# Mutating a minibinder against a bacterial C_GCAxxG_C_C family protein

The target is a bacterial protein of the C_GCAxxG_C_C family, or possibly one domain of it.

Target sequence: MSRKEKAMELFESGYNCSQAVVLAFADLLGVDEKALARLTSSFGGGMGRLREVCGAVSGMFMVAGLLYGYDGAETGAKKAEHYARIQHLAERFSQDTGSIVCRELLGLDRKKDSPTPDKRTEEYYKKRPCRELVGLAAEILEEMIEEK

Starting binder sequence: QNWIEIFEQLSAAELQRMIRGMEALEAEVLAQKGLGDEGEYERRLKETRLLKFQLKVARDIVRERDRRNQ

Predicted starting complex, target first:
């Protein structure tokens, strides 16, 4: 099963977009899966339904951070290298979608939704691009990992 | 009412034609890089890519719906 397929399956099982992307790579990350799920829980709905950065994108950044990120009070060179990596991931995602922002991807006019999550009905999955966004994010990460 | 509900009223074939049109528009917009206001170029490219993405999502939903109804 590809990372793309696993992420999409995890999303369909009820995980949020950020959880689905990160957990699809859990075997590579060296972090307890329950801890990963808790950490990423904040980032669904474009950061807790603020409809800012897409949860699939924030999940992509967190995986890149755990695999390649700097971990100390570093000089500018290490930060610049990692931030270039993050910008590359964001560009790759937006080339296919046009945006990394949840409200733009969903076509919402407002910046913030209520904290109440939507029901995970069959209609929810048919009417939302989030499953496809999660798959795309996982695919982009897999491409990056394989190039290294 | 969201863009998925609007676009799913179209057939998969109609959506595919619109996607090809957006691909052509995207190529035209990309050819304008560096030729005018950079903010306008970025806005047009973003809008074009968002619409193309929306059409692709809707096409896939309609195709799955049609396959299920066979």

All structures and binding effects described here are computed, and none is measured.

## Around the target's Leu105 and Pro129

Do I4W, F53L and R68K together reduce the binder's affinity for the target?

Yes, they are predicted to reduce it, so the starting design remains the parent, the best design so far and the basis of the next trial. In binder helix 3, Leu53 keeps the contacts of Phe53 with the target's Thr97 and Leu133 but misses Pro129, as does the binder's Trp3. In helix 1, Trp4 touches the target's Arg128 but gives up Lys127. Lys68 has no steady partner, whereas Arg68 sits near the like charge of the target's Lys126. Poorer packing on Pro129 may be the cost, but no single mutation can be blamed.

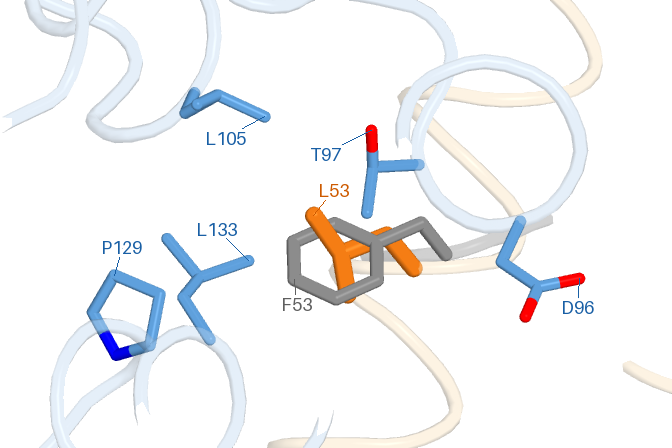
F53L, with the old side chain in gray, the new one in orange, and the target's Asp96, Thr97, Leu105, Pro129 and Leu133 in blue. Only one of the repeated predictions is pictured each time, with dashes for its possible hydrogen bonds; some don't hold up in repeat predictions, and the text doesn't count them.

Would W3Y strengthen the binder's grip on the target?

No, predicted binding stays roughly where it is, and the parent is unchanged. Trp3, in the binder's opening loop, hydrogen-bonds to the backbone of the target's Leu105 and Leu106 and rests on Pro129. Tyrosine keeps the Leu105 bond and leans on Leu106, while the binder's Leu50 loses touch with the target's Gly98. The smaller ring seems an adequate substitute.

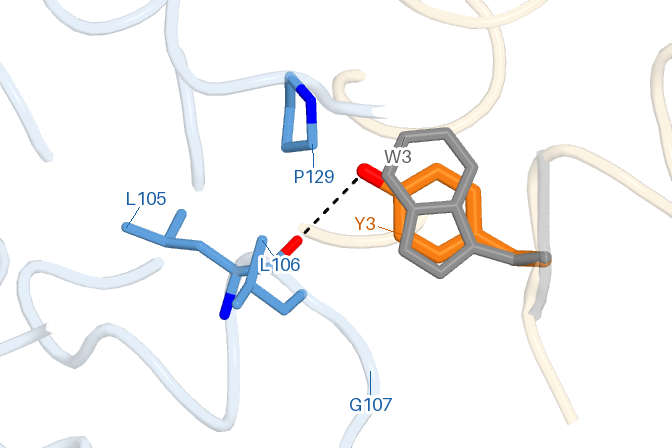
W3Y beside the target's Leu105, Leu106, Gly107 and Pro129.

Is L50N worth making?

Probably not; binding is predicted to fall, and leucine stays. Leu50, in binder helix 3, lies against the target's Gly98, Ser99 and Leu105. Asparagine trades this packing for hydrogen bonding to the target's Thr97 backbone. The binder shifts, and its Asp60 forms a salt bridge with the target's Arg128. The new polar contacts apparently fail to repay the loss of a fitted hydrophobic side chain.

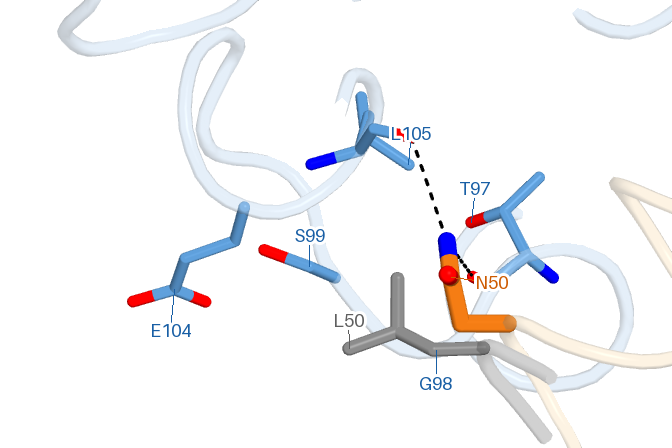
L50N with the target's Thr97, Gly98, Ser99 and Leu105.

Does W3L reduce affinity?

No, it leaves computed affinity about as it is, and the parent keeps Trp3. The tryptophan's contacts give way to a backbone hydrogen bond between Leu3 and the target's Gly107. The binder resettles, bringing its Ile4 to the target's Leu106 and its Leu50 and Gln54 to the target's Glu104, which may compensate for the missing ring.

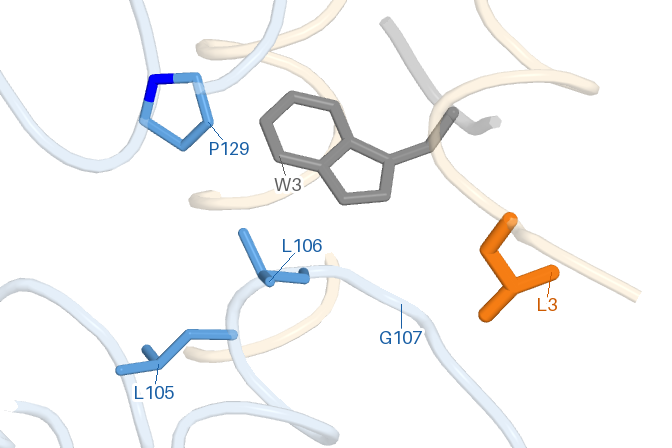
W3L near the target's Leu105, Leu106, Gly107 and Pro129.

## Binder helix 3 and the surface facing it

Would V57I tighten the grip?

Yes, it strengthens modelled binding, and this design becomes the parent. Both valine and isoleucine at this helix 3 position rest on the target's Pro129. Farther along the helix, the binder's Glu64 gains a salt bridge with the target's Arg128. The extra carbon may help indirectly, by adjusting how the helix sits.

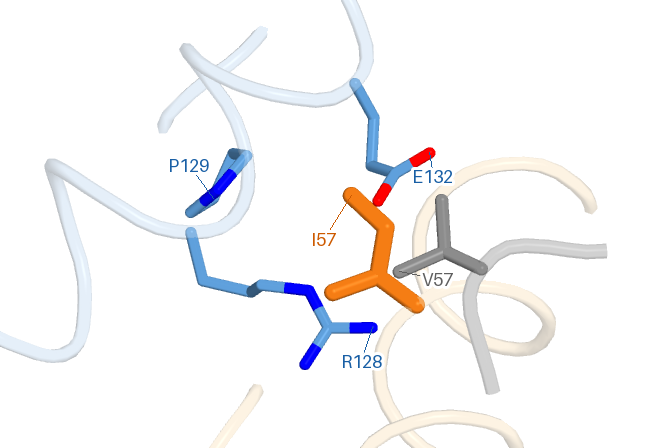
V57I with the target's Arg128, Pro129 and Glu132.

Is I61Y a worthwhile mutation?

Probably not; weaker binding is expected, and it is dropped. Ile61, a helical turn beyond binder position 57, lies against the target's Arg128, whereas tyrosine meets Lys126. The binder moves, its Asn2 and Ile4 leaving the target's Tyr125. The bulky ring may unsettle the fit, even though the binder's Phe53 gains contact with the target's Pro129.

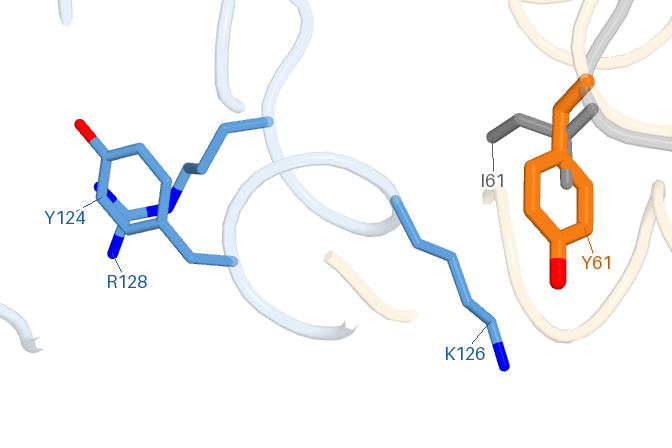
I61Y beside the target's Tyr124, Lys126 and Arg128.

Do E5P, L50M and I57V together lower affinity?

Yes, predicted affinity drops, and none is kept. Pro5, like Glu5, touches the target's Tyr125. Met50 exchanges the target's Leu105 for Glu104, and Val57 touches Arg128 and Glu132 as well as Pro129. The binder's Trp3 also loses its hold on the target's Leu106 and Pro129. Proline might disturb helix 1, or methionine might fit less well than leucine, but this trial cannot separate the mutations.

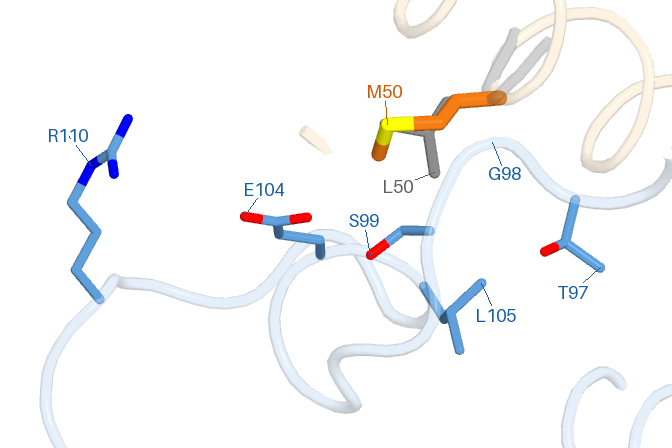
L50M with the target's Gly98, Ser99, Glu104 and Leu105.

Would E64Q give the binder a firmer hold?

No, it weakens the predicted grip, so Glu64 stays in helix 3. Glutamine has nearly the same shape but no charge, and the salt bridge with the target's Arg128 becomes a hydrogen bond. Contacts also rearrange in the binder's opening loop, where Asn2 replaces Trp3 in bonding to the target's Leu106 backbone. The result suggests that charge at position 64 matters.

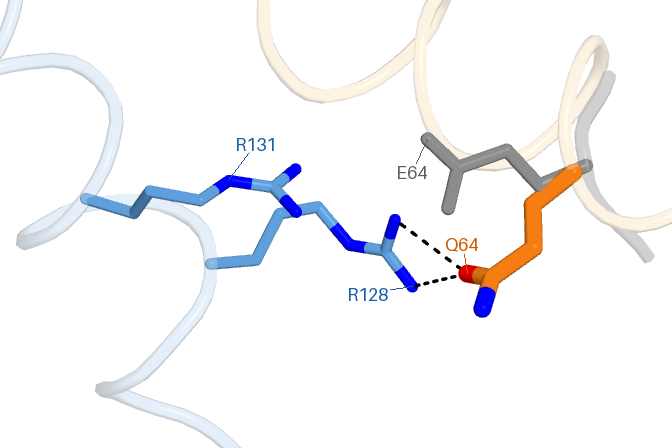
E64Q beside the target's Arg128 and Arg131.

What about F53I: is it worth it?

Very probably not; binding is predicted to fall sharply, and the mutation is discarded. The parent's Phe53 sits against the target's Thr97 and Leu133. With isoleucine, the binder cannot be placed reliably, so there are no new contacts to interpret. A shorter, branched side chain plausibly cannot cover the surface that the flat ring does.

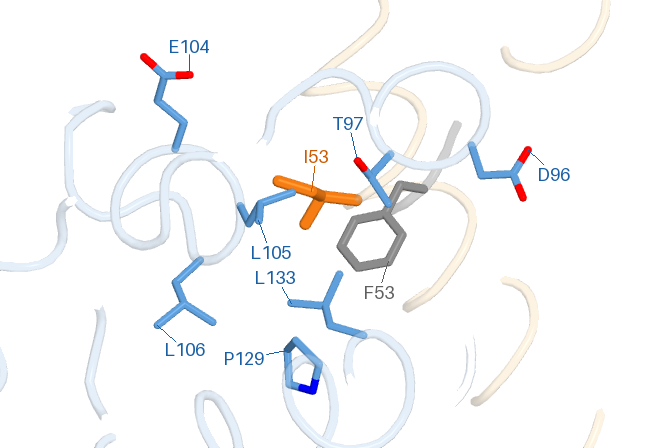
F53I laid onto the parent's pose, with the target's Thr97, Leu105, Pro129 and Leu133.

Does E64M cost the binder affinity?

Yes, computed affinity falls, and the parent stands. Methionine finds no steady partner in place of the salt bridge to the target's Arg128. The binder shifts, and its Glu5 pairs with the target's Lys127 while its Ile4 leaves Tyr125 and Pro129 for Lys127 and Arg128. Both uncharged replacements for Glu64 fare worse, which points to the value of an acid facing this basic stretch.

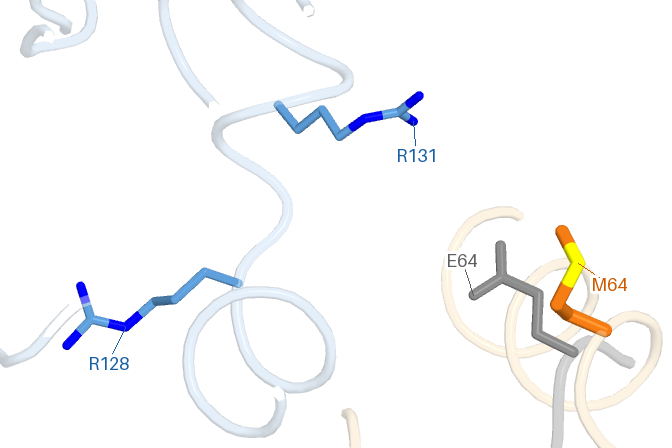
E64M near the target's Arg128 and Arg131.

## The target from Tyr125 to Glu132

Would W3Y, I57V and I61R together strengthen the grip?

Yes, they strengthen predicted binding, and all three pass into the new parent. Where Ile61 simply rests on the target's Arg128, Arg61 hydrogen-bonds to the backbone of Tyr125, Lys126 and Arg128 and forms a salt bridge with Glu132. Val57 meets the target's Glu132 instead of Pro129, and Tyr3 has no steady contact. As the binder repositions, its Asn2 and Glu5 leave the target's Tyr125 for the neighboring lysines.

Arginine suits the end of a target helix, where backbone oxygens are often free to accept hydrogen bonds. That makes I61R a plausible contributor, though this trial does not isolate it.

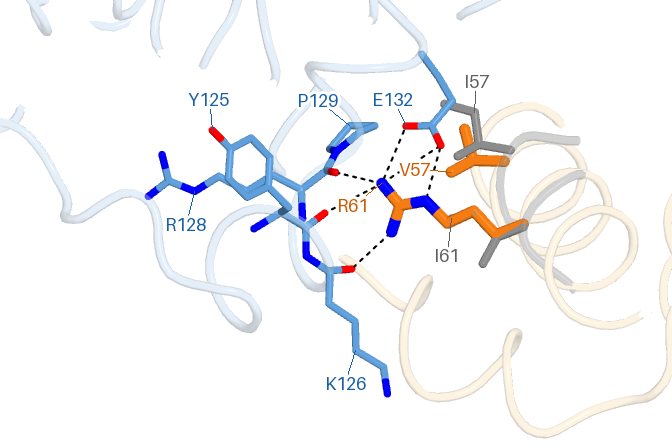
I61R and I57V, with the old binder laid onto the new pose, beside the target's Tyr125, Lys126, Arg128, Pro129 and Glu132.

Is it worth combining Q1S, E5F and V57K?

Very probably not; a large loss of binding is predicted, and the parent is retained. Ser1 lacks the faint contact of Gln1 with the target's Gly107, and Phe5 loses the packing of Glu5 against Lys126 and Lys127. Lys57 touches the target's Pro129 and Glu132 without forming a salt bridge. The binder's Asn2 and Ile4 lose contacts too, so a loosened N-terminal end may explain the fall, whichever mutation causes it.

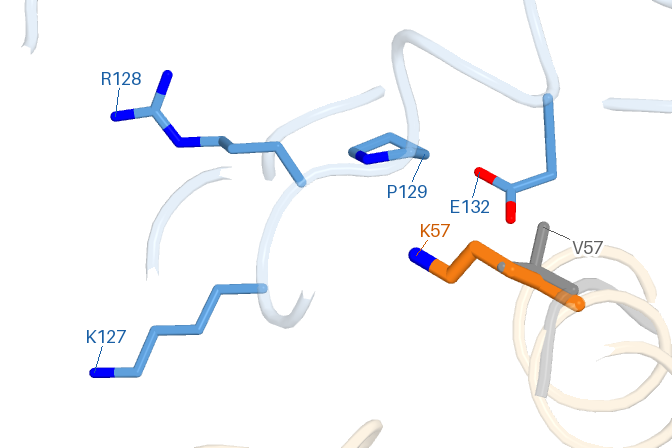
V57K with the target's Lys127, Arg128, Pro129 and Glu132.

Does N2L reduce affinity?

No, modelled affinity is about the same, and Asn2 stays in the binder's opening loop. Asparagine hydrogen-bonds to the backbone of the target's Lys127, whereas leucine nestles against Leu106. The polar and hydrophobic contacts seem to be of similar worth.

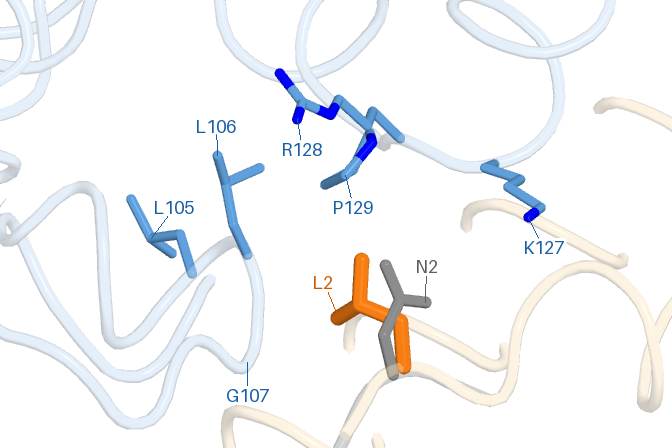
N2L near the target's Leu106, Gly107, Lys127 and Pro129.

## The patches around the target's Gly98 and Lys126

Would R49W improve the binder's hold?

No, the computed grip weakens, and arginine is kept. Arg49, in binder helix 3, lies along the target's Gln95 and Gly98. Tryptophan keeps both and also reaches Ser94, so the contacts do not explain the loss. Touching more of the target is no guarantee of a better prediction.

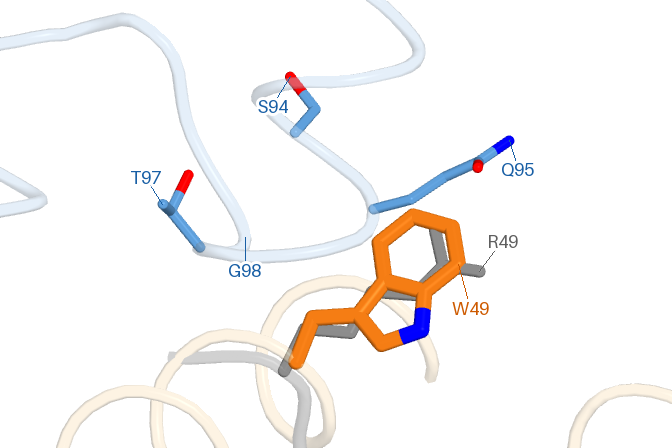
R49W beside the target's Ser94, Gln95, Thr97 and Gly98.

Is E8Q worth making?

Probably, yes. A gain in binding is predicted, and this design becomes the parent. Glu8, in binder helix 1, only grazes the target's Lys126, while glutamine hydrogen-bonds to that residue's backbone. An amide can donate a hydrogen bond to a backbone oxygen and a charged carboxylate cannot, which may be why the neutral residue does better even beside a lysine.

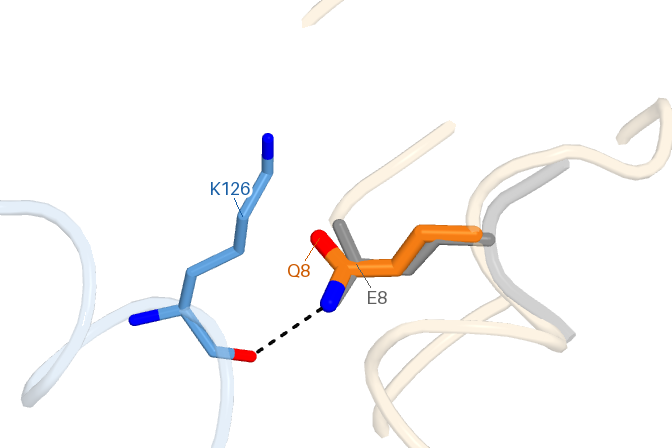
E8Q next to the target's Lys126.

Does R61Q lower the binder's affinity?

Yes, it is predicted to, so Arg61 remains. Glutamine keeps the bond to the target's Tyr125 backbone and touches Lys126, but loses the bonds to the Lys126 and Arg128 backbone and the salt bridge with Glu132. This single mutation supports a role for arginine's reach and charge, which appear to outweigh its closeness to the target's positive Arg131.

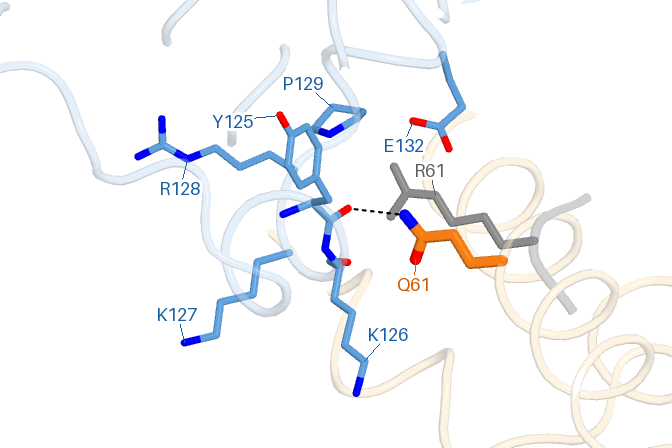
R61Q with the target's Tyr125, Lys126, Arg128 and Glu132.

Would F53K strengthen the grip?

No, it greatly weakens predicted binding and is not kept. In this parent, Phe53 fits among the target's Asp96, Thr97, Pro129 and Leu133. The lysine variant yields no trustworthy placement on the target. Burying a charge there is probably costly, and since nonpolar isoleucine also fares badly, the ring's size and shape seem to matter too.

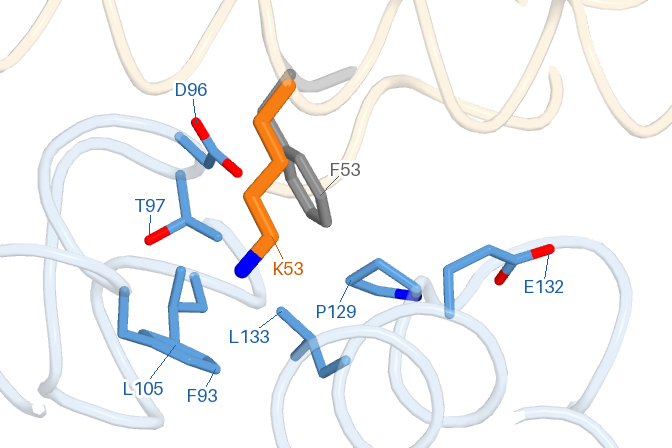
F53K laid onto the parent's pose, with the target's Asp96, Thr97, Pro129 and Leu133.

Would L50F be worth it?

Probably not; binding is expected to fall, and the parent keeps Leu50. Phenylalanine still touches the target's Leu105 but swaps Gly98 for Glu104. Nearby on the binder, Lys46 moves its packing from the target's Glu104 to Gly98, and Arg49 loses that glycine. The ring may be too bulky for a spot that leucine fits.

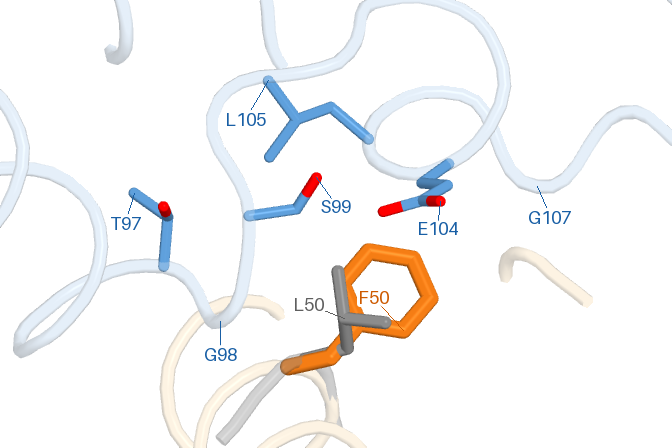
L50F near the target's Gly98, Ser99, Glu104 and Leu105.

Does I4A reduce affinity for the target?

Yes, it reduces modelled affinity, and Ile4 stays. From binder helix 1, isoleucine reaches the target's Pro129, while alanine touches Lys127 instead. The binder's Glu5 also loses contact with the target's Lys126. A lone methyl group is probably too short to cover the proline.

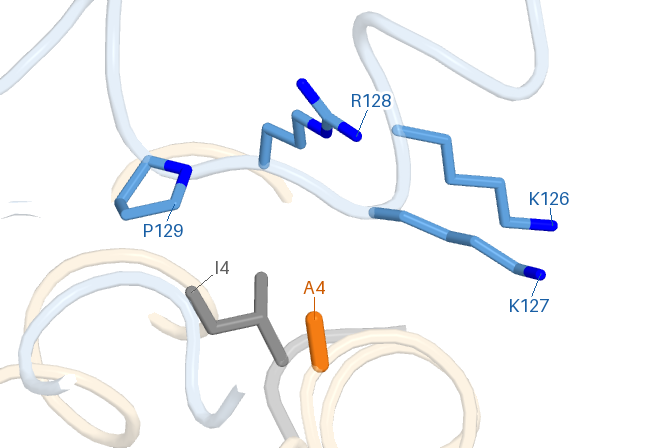
I4A with the target's Lys126, Lys127, Arg128 and Pro129.

## The whole interface

Which design comes out best?

It is the one carrying W3Y, E8Q and I61R, with position 57 back at its original valine. It is predicted to bind far better than the starting design, and its interface is modelled with confidence.

Final binder sequence: QNYIEIFQQLSAAELQRMIRGMEALEAEVLAQKGLGDEGEYERRLKETRLLKFQLKVARDRVRERDRRNQ

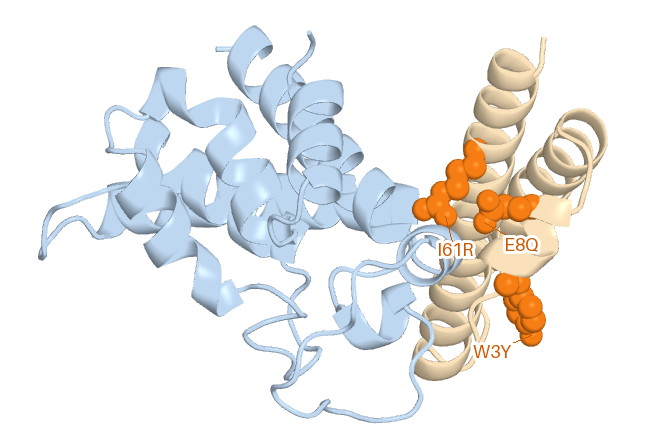
The final complex, with the target in pale blue, the binder in pale orange and the side chains that differ from the start as orange spheres.

What does this target want from a binder?

The predictions favor hydrophobic side chains of the right size: an aromatic Phe53 against the target's Thr97, Pro129 and Leu133, a medium-sized Leu50 against its Gly98 and Leu105, and Ile4 on its Pro129.

Beside these, they favor hydrogen-bond donors facing the target's backbone around Lys126, supplied by the binder's Gln8 and Arg61, with the arginine also pairing with the target's Glu132. An acid is preferred at binder position 64, which pairs with the target's Arg128 in an earlier parent and with Arg131 in the final design. Binder loop positions 2 and 3 tolerate the substitutions tried, and either valine or isoleucine can serve at 57, depending on the rest of the design.

In the binder, the predictions argue most strongly against removing the ring at 53 and against combining Q1S, E5F and V57K. They also disfavor asparagine or phenylalanine at 50, alanine at 4, tryptophan at 49, tyrosine or glutamine at 61, and loss of the negative charge at 64.